Designing a nanobody against Mycosarcoma maydis cofilin

Cofilin target: MSSGVKVSQECLDKFQELKLGKKIKYIIYSLNDKNTEIVVQNTSTSTSYDDFLAELPPTECRYAIYDFEYEKGDAGKRNKICFFSWSPDDAKIKPKMVFASSKDALRKALVGISTEIQGTDFSEVSYDTVLDKVSRSTF

Starting nanobody, numbered sequentially: QLQLVESGGGLVQAGGSLRLSCTASGSADQMGWFRQGPGKEREFVAVINAYGGSTYYVDSVKGRFTISRDNAKNTLYLQMNSLKSEDTAVYYCAAQYQFSPENFEYWGKGTRVTVSS

This is the structural model for those sequences.
């Protein structure tokens, strides 16, 4: 009957601060050392997408939220809250399995995600790749 | 199409209390209260998440306001204590579903709260 991984209150608080408080631009999440809880690893107010990518380690899994700003044709600037599942090819197999099975606990808790990005290498999370994906969600 | 109807607004003296209600035609993944004071932009006040009943408040109301919900009645509440003149506003109930392309999609028409000195 035990539920899976817990989501720490800080994860929810920081997400709401990003979504509603508009101070935080991105959040990096990870599992704790015991794989019992998803925790906030870092938050940032930086508007640089390269700063965000630099926080995705090439050998470890991370979830992330990024408030992605883009141009929507004649309508001007738009923002979409993107959920990243960073599971790089060079991460170890057991951590990747725990990471994959824990994703839904976090995703269900973070109401208002408009786009999900799966990344196994940096080409899948590049600025242009994400821009293309968020731009295609219009009617 | 979720319908939201607020009630419970009124005139109250500073230091007083009011309880707002919002009846919804169904459930949502997150519900909350927003307000718009005279000459101000609409701001969030409090939200409550369907996940574990987690809550989040704007700093100016922490410790004074309590958001809650009764899922059996599809009703959202805001208990407002120690009211101040700056709390004067139209209060709106709002709701959001998971994977919404917009932040809160559904809004009530609002209920007016006036706090007199």
């Amino acid at each position: 009957m035990s539920s899976g991984v817990k989501v720490s209150q800080e994860c929810l608080d920081k997400f709401q601060e990003l979504k509603l408080g508009k101070k935080i631009k991105y959040i990096i999440y990870s599992l704790n050392d015991k794989n019992t809880e998803i925790v906030v690893q870092n938050t940032s107010t930086s508007t640089s997408y390269d700063d965000f990518l630099a926080e995705l380690p090439p050998t470890e899994c991370r979830y992330a939220i990024y408030d992605f700003e883009y141009e929507k044709g004649d309508a001007g600037k738009r923002n979409k809250i993107c959920f990243f599942s960073w599971s790089p090819d060079d991460a170890k197999i057991k951590p990747k399995m725990v990471f994959a099975s824990s994703k839904d606990a976090l995703r269900k808790a973070l109401v208002g995600i408009s786009t999900e990005i799966q990344g196994t290498d940096f080409s899948e999370v590049s600025y242009d790749t994400v821009l293309d994906k968020v731009s295609r969600s219009t009617f | 199409q979720l319908q939201l109807v607020e009630s419970g607004g009124g005139l109250v003296q500073a230091g007083g209390s009011l309880r707002l209600s919002c009846t919804a035609s169904g459930s949502a993944d997150q519900m909350g209260w927003f307000r718009q004071g005279p000459g101000k932009e609409r701001e969030f006040v409090a939200v409550i998440n369907a996940y574990g009943g987690s809550t989040y408040y704007v700093d100016s109301v922490k410790g004074r306001f309590t958001i809650s919900r009764d899922n059996a009645k599809n009703t959202l509440y805001l208990q407002m204590n120690s009211l101040k003149s700056e709390d004067t506003a139209v209060y709106y109930c709002a709701a959001q579903y998971q994977f919404s392309p917009e932040n809160f999609e559904y809004w009530g028409k609002g209920t007016r709260v006036t706090v007199s000195s």

All structures and outcomes here are model predictions, not experimental results.

What happens with the nanobody replacements Q30H and Y51I, when Q30 hydrogen-bonds to cofilin's Q16 and K19 and touches its V111, while Y51 rests against its V7 and A109? The modelled interface deteriorates sharply. No reliable binding arrangement emerges, and neither replacement can be blamed alone. The starting design remains the parent, the best so far, on which each trial builds.

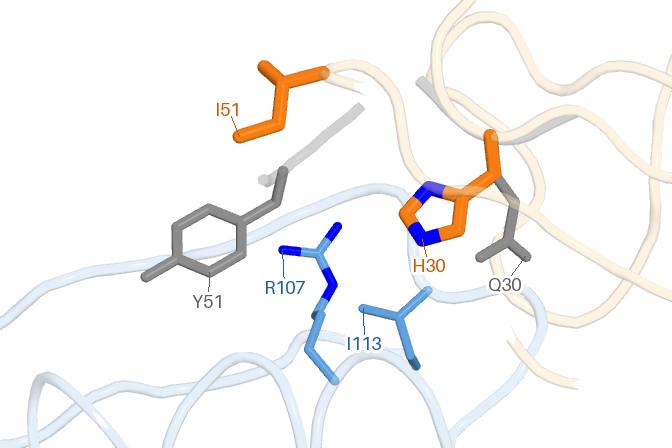
Q30H and Y51I are overlaid near cofilin's R107 and I113, with old side chains gray, new ones orange and target residues blue. Only one of the repeated predictions is pictured each time, with dashes for its possible hydrogen bonds; the discussion ignores those that don't recur across predictions.

How does Q98L fare, given that this glutamine hydrogen-bonds to the backbone of cofilin's R107? It is predicted to be very damaging. The nanobody's placement becomes uncertain, perhaps because leucine's side chain cannot donate a hydrogen bond.

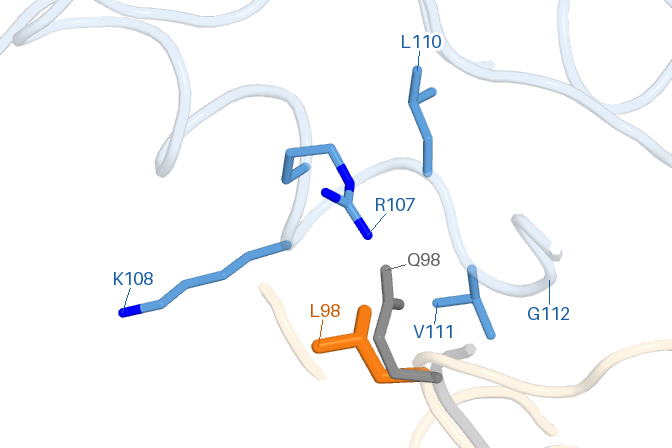
Q98L is shown with cofilin's R107, K108 and V111.

What about Q96D with F99W, where Q96 hydrogen-bonds to cofilin's K19 and touches its V111, and F99 lies against its R107? The modelled interface deteriorates greatly. With no dependable pose, the effects of added charge and a larger ring remain entangled.

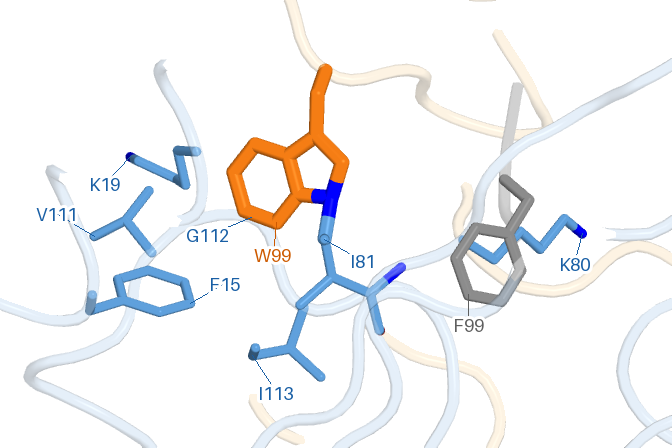
F99W is overlaid near cofilin's K19, V111 and I113.

Would Q96K, placing a positive charge at that same contact with cofilin's K19 and V111, behave differently? It too is predicted to be severely damaging. No clear pose forms, possibly because the two lysines repel.

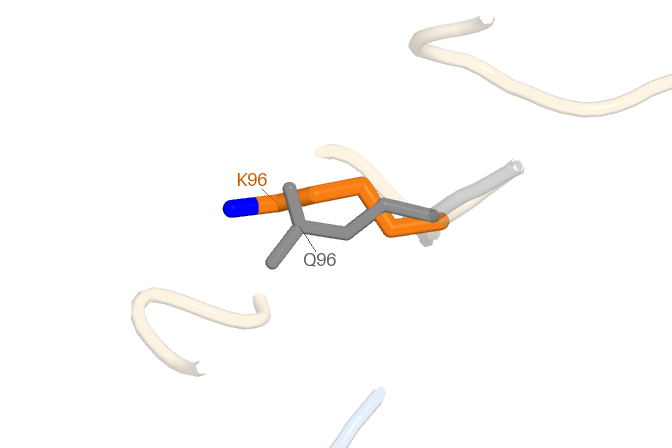
Q96K is overlaid with no cofilin residue close enough to draw.

What does the opposite charge, Q96E, do beside cofilin's K19? Again the modelled interface deteriorates steeply, leaving no trustworthy pose. Although a salt bridge might seem available, this position apparently dislikes either charge, perhaps because it also borders cofilin's hydrophobic V111.

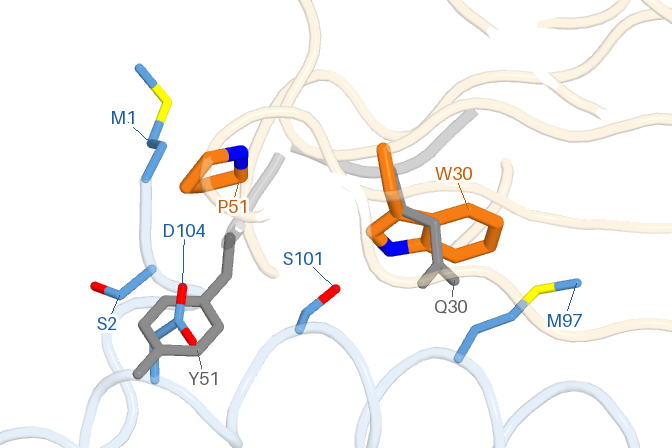
Q96E is overlaid near cofilin's K6.

Can Q30W and Y51P take over the glutamine's bonds to cofilin's Q16 and K19 and the tyrosine's contacts with its V7 and A109? The pair is predicted to be highly damaging. Docking becomes unreliable, which could reflect tryptophan's bulk or proline's constraint on the loop.

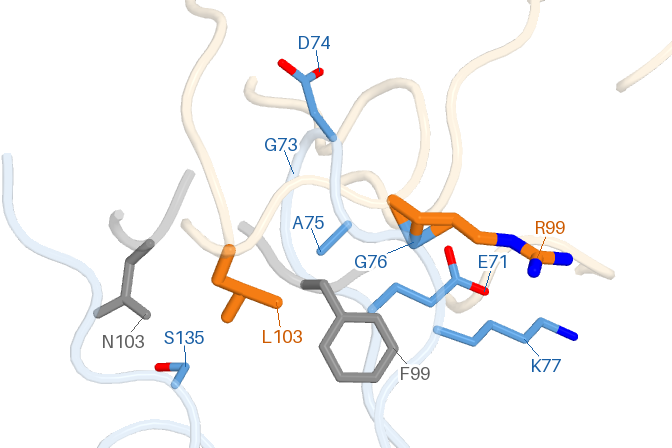
Y51P and Q30W are overlaid near cofilin's M1, M97 and D104.

What follows from Y51S, F99R, P101V and N103L, whose original residues touch cofilin's V7, A109 and R107 and graze its S114 and K19? The modelled interface deteriorates badly. There is no credible pose from which to assign a cause.

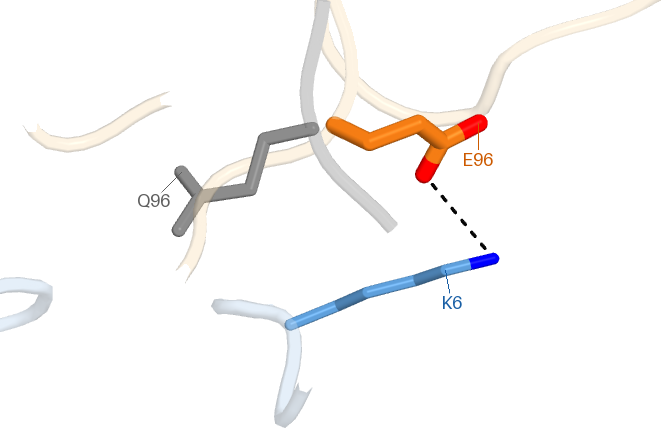
N103L and F99R are overlaid near cofilin's E71, D74 and K77.

How do Q30F, N49Y, S54E and Q98E perform in place of residues that hydrogen-bond, respectively, to cofilin's Q16 and K19, A109 backbone, Q9, and R107 backbone? Together they are predicted to be very damaging. The pose is unresolved, plausibly because so many polar contacts change at once.

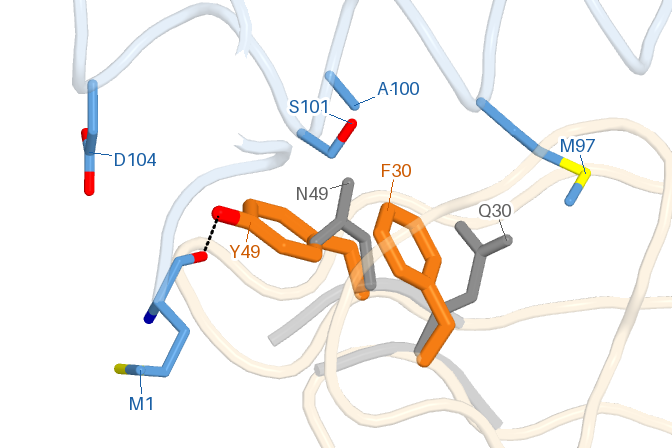
N49Y and Q30F are overlaid near cofilin's M97, A100 and D104.

And Q30R, Y56R, Q98I and N103D, which alter the same two glutamines, a tyrosine against cofilin's Q16 and E17, and an asparagine skimming its K19? The modelled interface deteriorates heavily. No convincing pose remains to show which replacement matters.

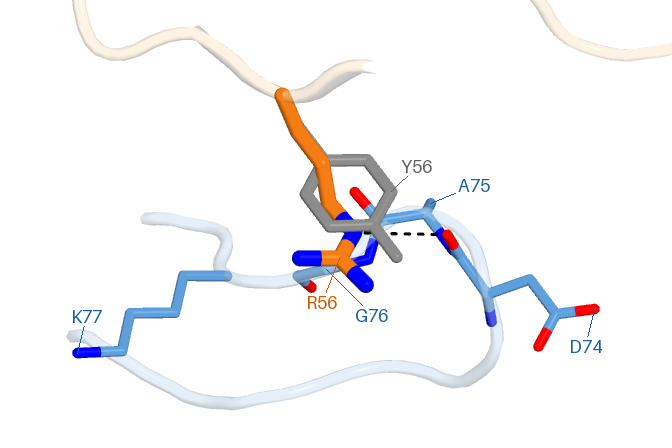
Y56R is overlaid near cofilin's D74 and K77.

Do Y97L and N103G matter, when the old residues only brush cofilin's V111 and K19? The modelled interface improves, and this design becomes the parent. L97 lightly touches cofilin's V111 and G112, while G103 has no lasting contact, so the contacts do not explain the gain.

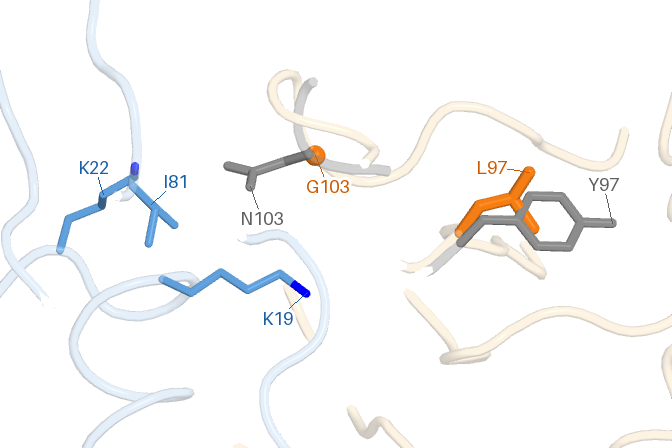
Y97L and N103G are shown with cofilin's K19, K22 and I81.

What does Q96M do to the glutamine's site against cofilin's K19 and V111? It is predicted to be tolerated, with no clear gain, so the parent stays. Methionine lies against both without the hydrogen bond. Elsewhere, nanobody N49 loses its bond to cofilin's A109, while Q30 gains one to cofilin's Q16 and Q98 adds packing. An uncharged side chain may matter more here than the bond itself.

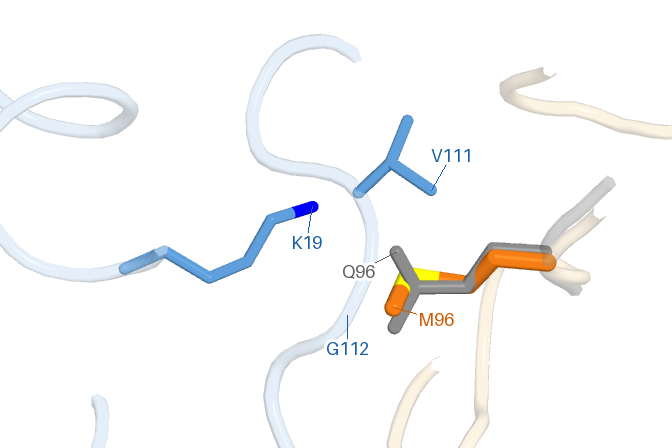
Q96M is shown with cofilin's K19, V111 and G112.

What comes of Y51A and F99Y, whose original rings now meet cofilin's K108 and R107, respectively? The modelled interface deteriorates drastically. The nanobody has no assured placement, and this trial cannot separate the two effects.

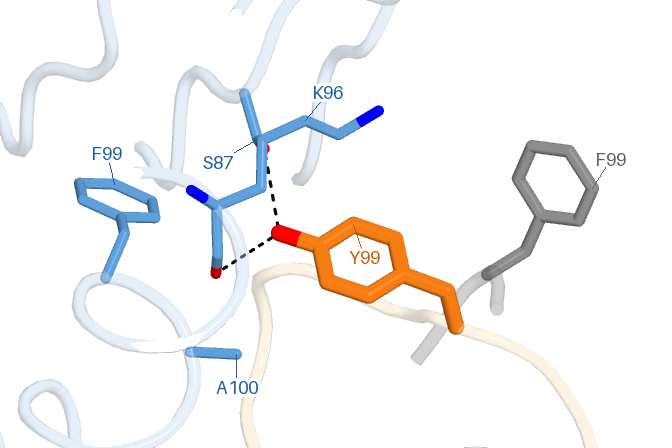
F99Y is overlaid near cofilin's S87, K96 and A100.

How does V47N affect the valine's contact with cofilin's L20? The replacement is predicted to be severely damaging. No reliable pose survives, probably because a polar amide is a poor partner for leucine.

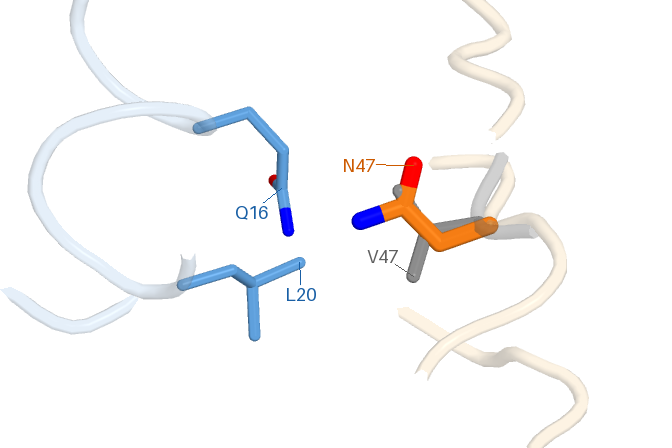
V47N is shown with cofilin's Q16 and L20.

What if Q30E, G52I, F99Y and F104Y arrive together, where Q30 meets cofilin's K19 and V111, G52 has no stable partner, F99 touches cofilin's R107, and F104 grazes its K19 and L20? The combination is predicted to be advantageous and becomes the parent. E30 forms a salt bridge with cofilin's K19, hydrogen-bonds to its Q16 and still touches its V111. I52 nestles against cofilin's L12 and A109, Y99 lacks a steady partner, and Y104 keeps the same faint contacts. Charge pairing and new hydrophobic packing are plausible contributors, though neither is isolated.

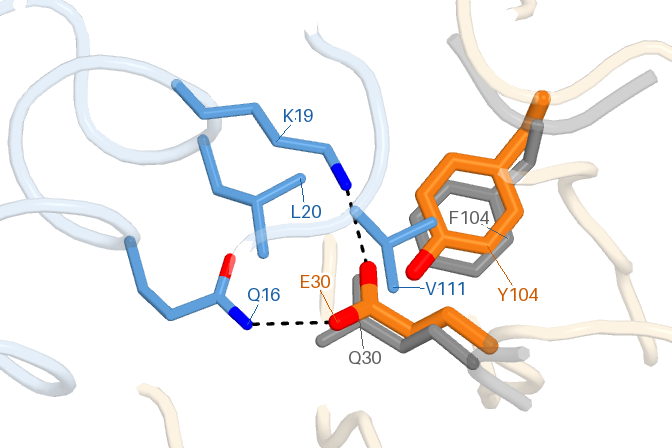
Q30E and F104Y are shown with cofilin's Q16, K19, L20 and V111.

What is the effect of Y56N, at the ring lying against cofilin's Q16? The modelled interface deteriorates greatly. Asparagine keeps that contact and hydrogen-bonds to cofilin's D13, and other bonds appear nearby, but nanobody V47 shifts from cofilin's L20 to its Q16. Extra hydrogen bonds apparently cannot make up for the packing the ring supports.

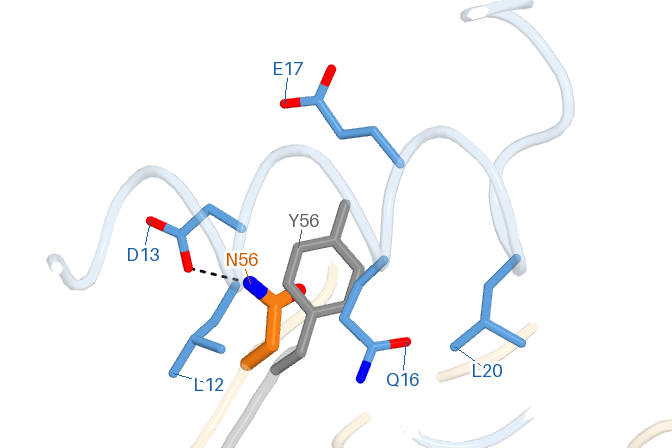
Y56N is shown with cofilin's D13, Q16 and L20.

Does Y51N make a difference, now that this tyrosine has no persistent contact with cofilin? The modelled interface improves slightly, giving a new parent. N51 merely brushes cofilin's K108, too little to explain the change.

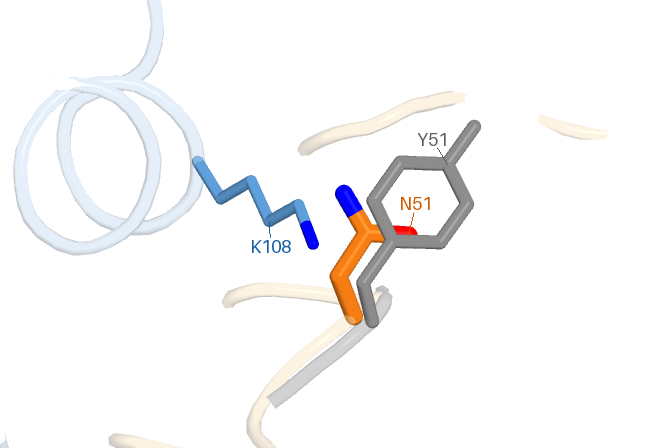
Y51N is shown with cofilin's K108.

How about Q98Y, where glutamine now bonds to cofilin's backbone at R107, L110 and G112 and touches its V111? The modelled interface holds about level, and the parent is kept. Tyrosine bonds to the backbone of cofilin's K108, lies along its K108, L110 and V111, and pairs main chains with its G112 and I113. Nanobody I52, however, loses cofilin's L12. Unlike leucine, tyrosine can donate a side-chain hydrogen bond, which may explain the tolerance.

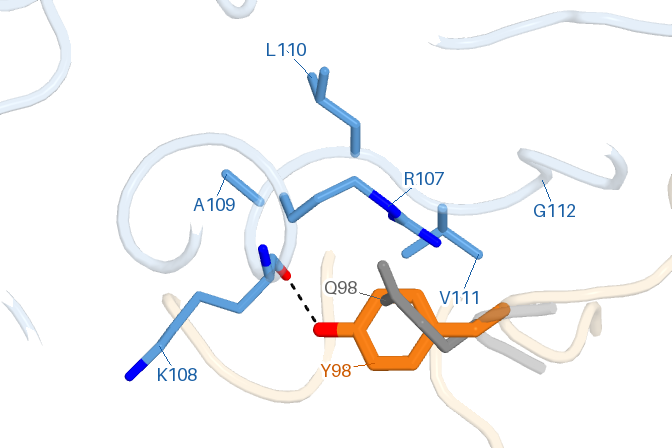
Q98Y is shown with cofilin's R107 through G112.

What results from S54L and Y56H, where serine skims cofilin's L12 and tyrosine rests on its Q16? The pair is predicted to be damaging. L54 settles against cofilin's L12 as nanobody I52 loses it, and H56 bonds to cofilin's D13 while still touching its Q16. The resemblance to Y56N suggests that losing tyrosine contributes, although S54L may share responsibility.

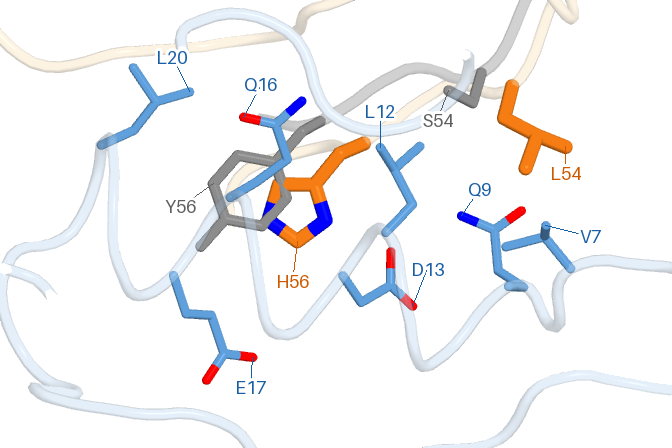
Y56H and S54L are shown with cofilin's L12, D13 and Q16.

The best design carries Q30E, Y51N, G52I, Y97L, F99Y, N103G and F104Y. Its modelled interface improves greatly over the start and is predicted with moderate confidence.

Final nanobody: QLQLVESGGGLVQAGGSLRLSCTASGSADEMGWFRQGPGKEREFVAVINANIGSTYYVDSVKGRFTISRDNAKNTLYLQMNSLKSEDTAVYYCAAQLQYSPEGYEYWGKGTRVTVSS

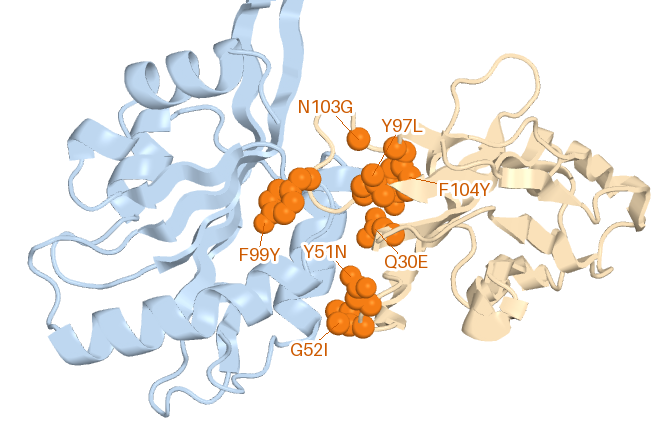
The final complex shows cofilin in pale blue and the nanobody in pale orange, with replaced side chains as orange spheres.

The predictions favor a nanobody that surrounds cofilin's K19 and V111, with glutamate at position 30, uncharged glutamine or methionine at 96, and D29 alongside. They favor hydrogen-bond donors facing cofilin's backbone from R107 to L110, namely asparagine at 49 and glutamine or tyrosine at 98. Hydrophobic F44 and V47 cover cofilin's L20, I52 spans its L12 and A109, and Y56 lies against its Q16. In the final model, Y99 also bonds to cofilin's R107, Y99 and P101 touch its F139, and E102 forms a salt bridge with its R78, though no trial isolates these contacts. The predictions argue against charge at 96, leucine at 98, a polar amide at 47, and trading the tyrosine at 56 for a smaller polar residue, even when new hydrogen bonds result.